Q: A tyrosine on a strand of the target lies between the binder's own strand and one of its helices. The target is a bacterial transposase IS200-like domain-containing protein, and the binder is a 91-residue minibinder.

Target: MIDRIYCHIVWTTRRREALIDASLARFLCGFFRGIASQEAARILEIGMVRTHVHVLARIRPTTNVSRLLQRLKGGSAAIAGKEHRAAAGVPLKWAKGYSIHSVGVRNVAAARAYLRDQPMHHPDQVITGWEGDSPEYEAGGADEWRSEGRRRI

Starting binder: MADERRVKSPAGRRLHREIKAVLKRFGEYELIYYPDEELPARFDELPDDPNRIVVEISDDPDDPTVSVYFSEPDDPELAQEIFRLVFRFAR

Predicted structure:
Amino acid sequence: MIDRIYCHIVWTTRRREALIDASLARFLCGFFRGIASQEAARILEIGMVRTHVHVLARIRPTTNVSRLLQRLKGGSAAIAGKEHRAAAGVPLKWAKGYSIHSVGVRNVAAARAYLRDQPMHHPDQVITGWEGDSPEYEAGGADEWRSEGRRRI
Amino acid sequence: MADERRVKSPAGRRLHREIKAVLKRFGEYELIYYPDEELPARFDELPDDPNRIVVEISDDPDDPTVSVYFSEPDDPELAQEIFRLVFRFAR
Repeated sequence: MIDRIYCHIVWTTRRREALIDASLARFLCGFFRGIASQEAARILEIGMVRTHVHVLARIRPTTNVSRLLQRLKGGSAAIAGKEHRAAAGVPLKWAKGYSIHSVGVRNVAAARAYLRDQPMHHPDQVITGWEGDSPEYEAGGADEWRSEGRRRI
Repeated sequence: MADERRVKSPAGRRLHREIKAVLKRFGEYELIYYPDEELPARFDELPDDPNRIVVEISDDPDDPTVSVYFSEPDDPELAQEIFRLVFRFAR
């Protein structure tokens, strides 16, 4: 049974506006991992610049990737609108759509490096003051966001 | 625009045909295929069209990849069928 499926997922802010600052990036990393743990997915690496997000995830064949993305994007924008402000005082909004890229097992390490190096690929969009993602947030994932009617496992 | 002859590997061409067959079962979707060397700015140029799926297949033997772009909201059943094909390719 194949239980090691890797994908690289990318989405952008609405109109590619530079909305992600250091405070928001820290919130997003915790939020994304919390949601992933509820959706039978594990986020290995998060890369961010002010205009877009890269996620490397390990999923199962049964993972509902469409629902995962709806929760990652829609949930984060909703909570950020209530509790966080994007740079320049504009509410966080994501563009419609996302891309998914297959990642072979032999290429996982290279994909992690590519995600970590996003500031080098987008030097004009570096999130000043953000220390980058920390994989240790994967341990013990939080289920605080789970709503009624959904499985708690 | 969609020209499966541009996909160089037999496995990539088979995947392209399988994706087309899935799209046909779900309705009239426009499949836009771009070779790797023609798509660097694709996300900036794509309209927000729920009937459009863009597929990019890399034949690089060191990094074979398939990239799929979906508008939101997508059809979850269609998306899951496409993901099943894509993830099998990258095994």

How do they meet?

A: That tyrosine is Y98. The binder's third strand pairs with target Y98, I100 and S102 through backbone hydrogen bonds, while F83 and F87 on its third helix cover a neighbouring hydrophobic patch. All structures and binding effects here come from computation rather than measurement.

Q: What does V66L+E72Q+Q80T do in trial 1?

A: It is predicted to be strongly deleterious, with no reliable binding pose. In the starting design, strand residue V66 pairs with target S102, loop residue E72 forms a salt bridge with target K73, and helix residue Q80 grazes the target. Glutamine at 72 removes a charge, but the blame cannot be apportioned.

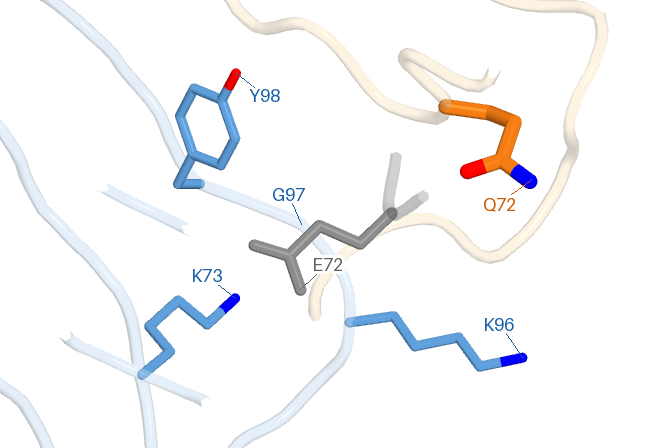
E72Q, overlaid on the earlier pose near target K73, K96 and Y98, with the old side chain gray, the new one orange and target residues blue. Here and below, any dashes link polar atoms that lie close in one sampled model; the text goes by what most predictions agree on, which may be fewer bonds.

Q: Trial 2 is D44Q+Y69H+E72Q+A90N. How does it fare?

A: This too is predicted to be strongly deleterious, and the binder cannot be placed with confidence. Strand residue Y69 originally rests against target Y98 and S99, and helix residue A90 against target S102. Removing two acidic side chains, including loop residue D44 near target R16, may weaken electrostatic attraction.

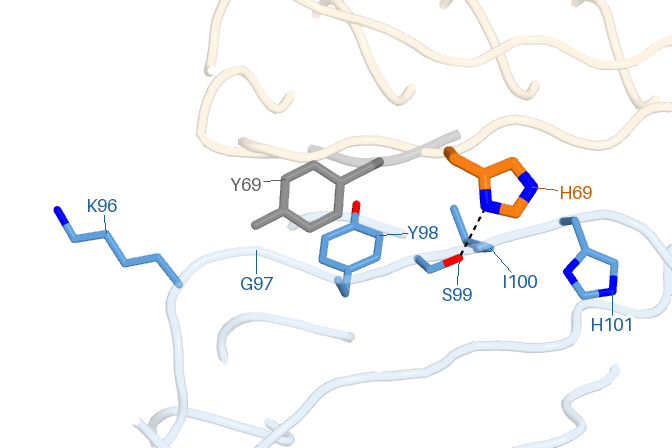
Y69H beside target Y98, S99 and H101.

Q: And trial 3, D44F+V66A+Y69E+F83A?

A: The set is predicted to be severely deleterious, again without a dependable pose. Alanine cannot reproduce the F83 ring's coverage of target V65, Y98 and I100, a plausible cause among four changes. The starting design remains the incumbent, the best so far.

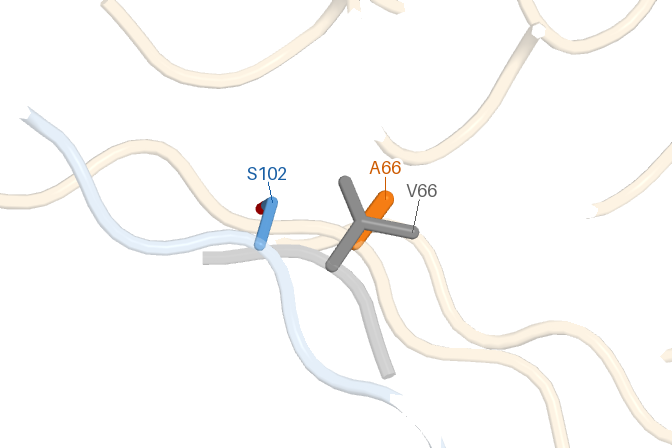
V66A next to target S102.

Q: What about F70M+Q80N+V86I in trial 4?

A: These are predicted to be beneficial, and the variant becomes the incumbent. M70 keeps the strand's pairing and side-chain contact with target Y98. Where Q80 only brushes the surface, the shorter N80 hydrogen-bonds to target N64 and the backbone of target V65 and S66. Helix residue I86 lightly reaches target I100. The new hydrogen bonds are an attractive explanation, though no substitution is isolated.

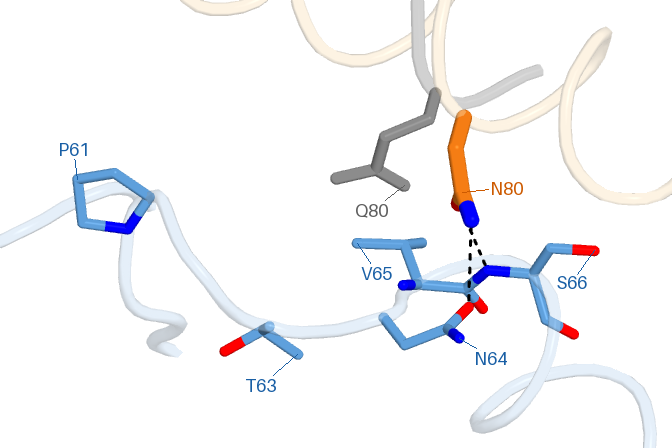
Q80N beside target N64, V65 and S66.

Q: Trial 5 brings D63M+I86V+F87Y+A90L. What follows?

A: The combination is predicted to be strongly deleterious. F87 sits among target I5, C7, I59 and I100; tyrosine loses C7 and I100 and meets P61 instead, perhaps because its hydroxyl suits this nonpolar pocket poorly. Binder L90 only skims target S102 and V86 loses steady contact, although loop residue M63 adds target G104.

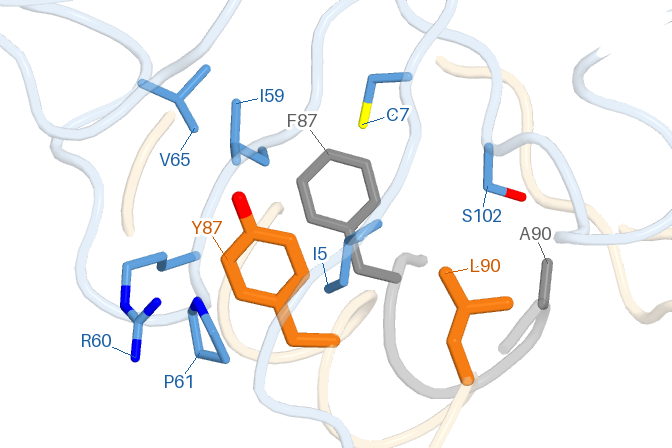
F87Y and A90L with target I5, C7, I59, P61 and S102.

Q: How does trial 6, V66T+S67Y+A79E+R91K, compare?

A: It is predicted to be deleterious. Binder T66 loses the backbone hydrogen bonds to target S102, and Y67 touches target H101 without serine's hydrogen bond. Helix residue E79 gains bonds to target S66 and Y98, but these apparently do not compensate for a loosened strand. The terminal residue stays marginal.

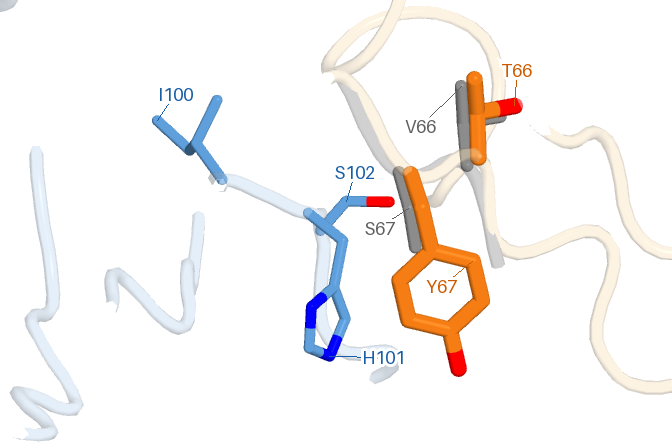
V66T and S67Y opposite target I100, H101 and S102.

Q: What is the result of A41K+F43I+F83A in trial 7?

A: Together they are predicted to be deleterious. Binder A83 retains target V65 but gives up L69, Y98 and I100. In the binder's loop, I43 gains contact with target T12, Y98 and S99, while position 41 still makes none. The lost aromatic bulk is the likeliest cost.

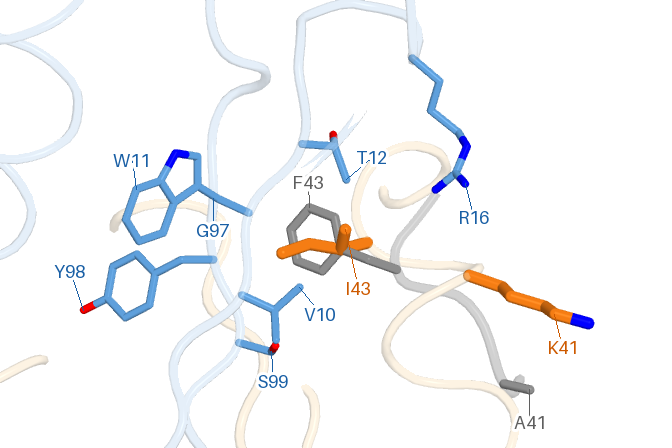
F43I and A41K near target T12, Y98 and S99.

Q: And Y69L+E72Q+I86L+F87A, in trial 8?

A: This variant is predicted to be severely deleterious, with no trustworthy pose. It removes the ring that fills the pocket around target I5, C7, I59 and I100, the ring lying over target S99 and H101, and the charge facing target K73. Any of these losses could matter.

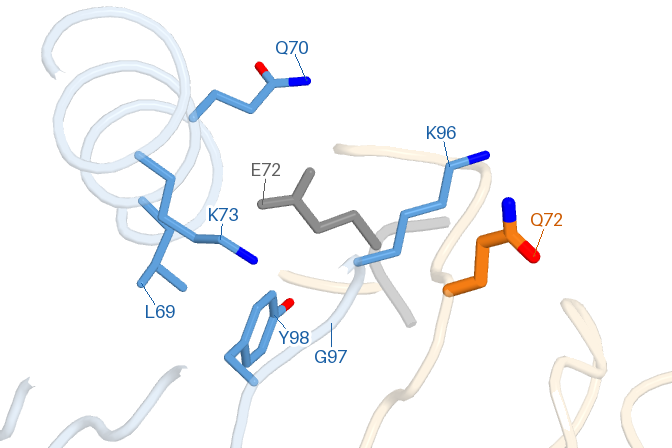
E72Q, overlaid on the earlier pose, near target K73, K96 and Y98.

Q: Trial 9 has T65V+E72Q+F87H+A90P. How does that go?

A: It is predicted to be strongly deleterious, and no convincing complex emerges. Histidine is probably too polar for the pocket that F87 occupies, and proline could distort the helix where A90 meets target S102. The charge at 72 is also gone again.

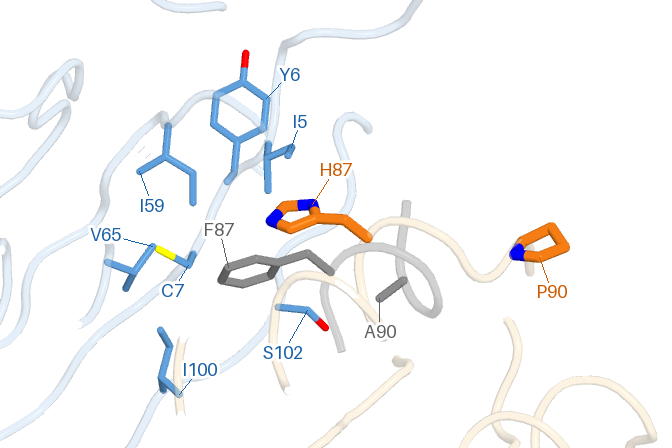
F87H and A90P, overlaid on the earlier pose, with target I5, C7, I59, I100 and S102.

Q: What happens with P64V+T65W+E72Y in trial 10?

A: The change is predicted to be highly deleterious, and the binder shifts. Y72 lies against target K96, with no salt bridge to K73, and W65 on the strand reaches target G104. Binder M70 loses its side-chain contact with target Y98, suggesting that bulky residues at the strand's ends disturb its seating.

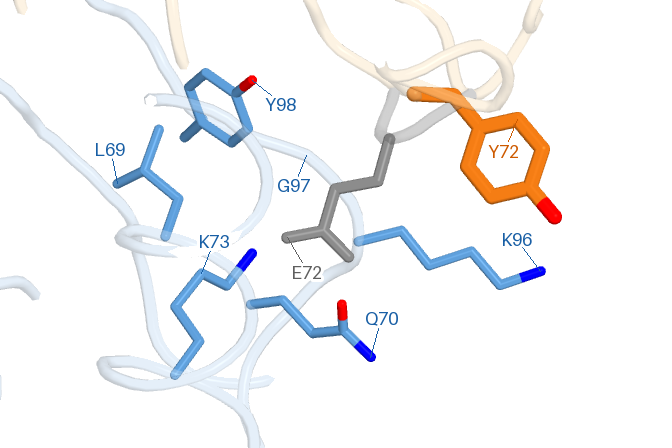
E72Y near target K73, K96 and Y98.

Q: What of trial 11, V66A+S71D+E72D+R91A?

A: This set is predicted to be roughly neutral, so the incumbent stays. Binder A66 keeps the hydrogen bonds to target S102, which use the backbone. D71 and D72 only graze the target around K96, and A91 makes no steady contact. The salt bridge to target K73 disappears, so that particular pairing seems dispensable, though negative charge nearby may still help.

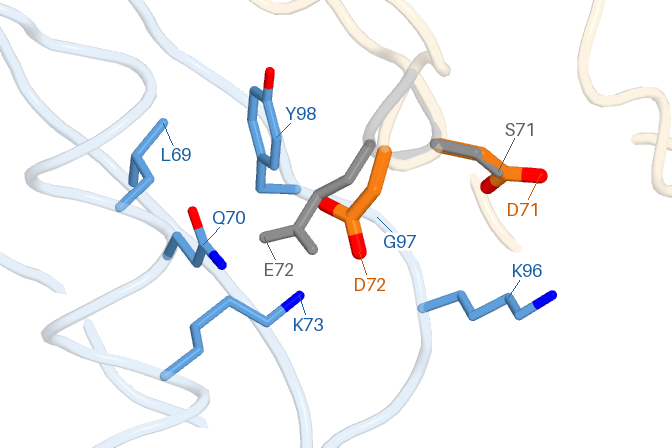
E72D and S71D near target K73, K96 and G97.

Q: How about L46F+D63N+V66A+E72D in trial 12?

A: They are predicted to be beneficial, and all four pass into the new incumbent. Binder A66 stays paired with target S102, N63 touches target N107 as aspartate does, D72 makes only light contact, and loop residue F46 makes none. Elsewhere, F83 gains target S66 and I86 settles against target I100. The substituted residues' own contacts do not explain the gain.

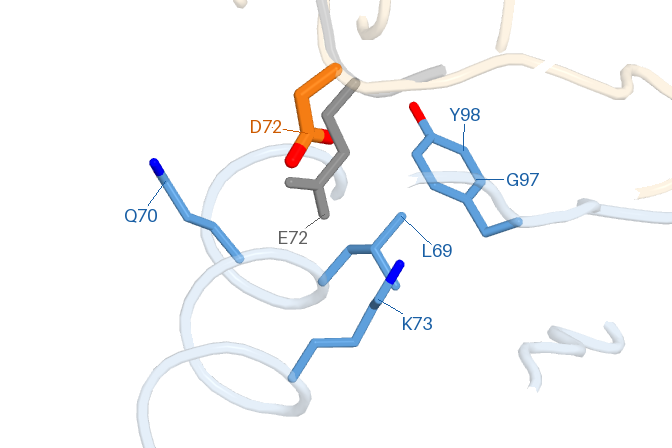
E72D near target K73, G97 and Y98.

Q: Trial 13 is N63S+S67P+M70L+S71H. What is the outcome?

A: It is predicted to be strongly deleterious, leaving the pose unresolved. Proline removes the hydroxyl with which S67 bonds to target H101, and it fits poorly within a strand. That may disrupt the pairing, though replacing M70 against target Y98 could also contribute.

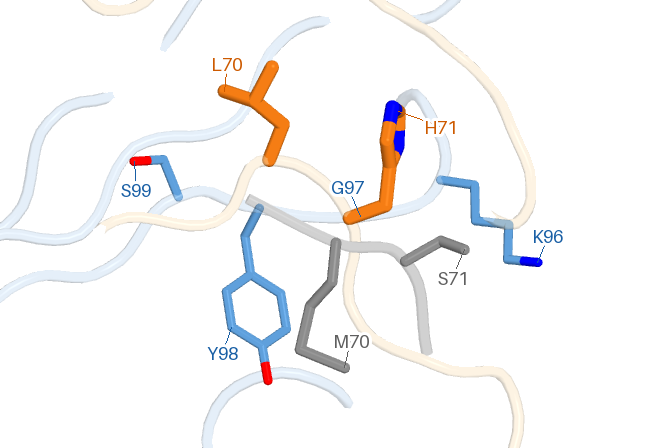
M70L and S71H beside target K96, G97, Y98 and S99.

Q: What does F43I+D44F+D49T+Y69E do in trial 14?

A: Its net effect is predicted to be about neutral, and it is not carried forward. The binder's loop gives up the incumbent's contact between F43 and target V10 and the salt bridge between D44 and target R16. E69 keeps target S99 but loses H101, as does the hydrogen bond from binder S67. New bonds may offset this, including binder S71 to target G97 and a salt bridge from binder D72 to target K96.

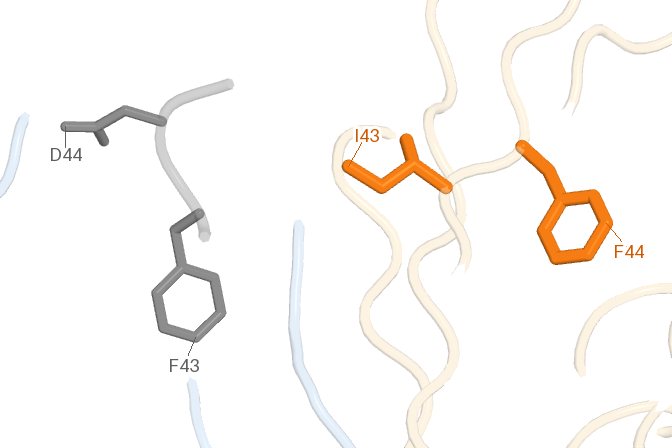
F43I and D44F, with the old binder overlaid on the new pose and no target residue close enough to draw.

Q: And E37D+Y69E+A90S in trial 15?

A: This one is predicted to be deleterious. Binder S90 gains a hydrogen bond to target S102, and loop position 37 stays out of contact. E69 again loses target H101, and the neighbouring S67 hydrogen bond goes too. Trial 14 shares those losses, so the difference may be a lack of sufficient compensation here.

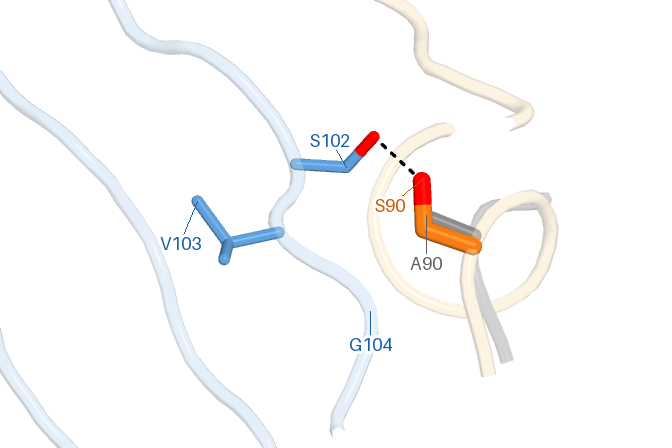
A90S beside target S102, V103 and G104.

Q: How does P47I+P61V+Y69W+F87T fare in trial 16?

A: It is predicted to be deleterious. Binder W69 preserves the contacts with target S99 and H101, and loop positions 47 and 61 remain peripheral. T87 keeps only target I5, losing C7, I59, I100 and S102, so an underfilled pocket is the probable cause.

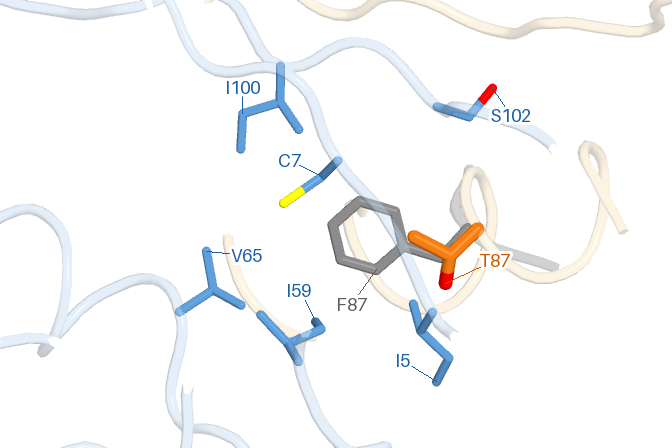
F87T among target I5, C7, I59, I100 and S102.

Q: Which design is best overall?

A: The incumbent from trial 12, carrying L46F+D63N+V66A+F70M+E72D+Q80N+V86I. It is predicted to be far better than the start, with a confidently modelled interface.

Final binder: MADERRVKSPAGRRLHREIKAVLKRFGEYELIYYPDEELPARFDEFPDDPNRIVVEISDDPDNPTASVYMSDPDDPELANEIFRLIFRFAR

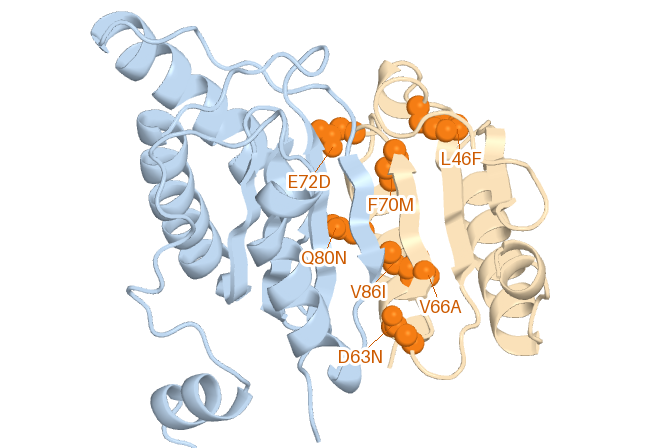
The final complex, with the target pale blue, the binder pale orange and side chains that differ from the start as orange spheres.

Q: What does this target want from a binder?

A: The predictions favor an intact strand, with binder positions 66, 68 and 70 pairing with target S102, I100 and Y98. Alanine or valine serves at 66, and methionine or phenylalanine at 70. Serine at 67 and an aromatic ring at 69 engage target H101.

On the helix, they favor phenylalanine at 83 and 87 to cover the hydrophobic patch, supported by isoleucine at 86 and alanine at 90. Asparagine at 80 supplies hydrogen bonds around target N64 to S66. An acidic residue is preferred at 72, near the target's lysines, whereas the loop contacts at 43 and 44 seem replaceable.

The predictions disfavor small or polar replacements for either helix phenylalanine, an uncharged residue at 72, proline in the strand or helix, and bulk at the strand's ends. Since every trial combines substitutions, each of these preferences remains an inference.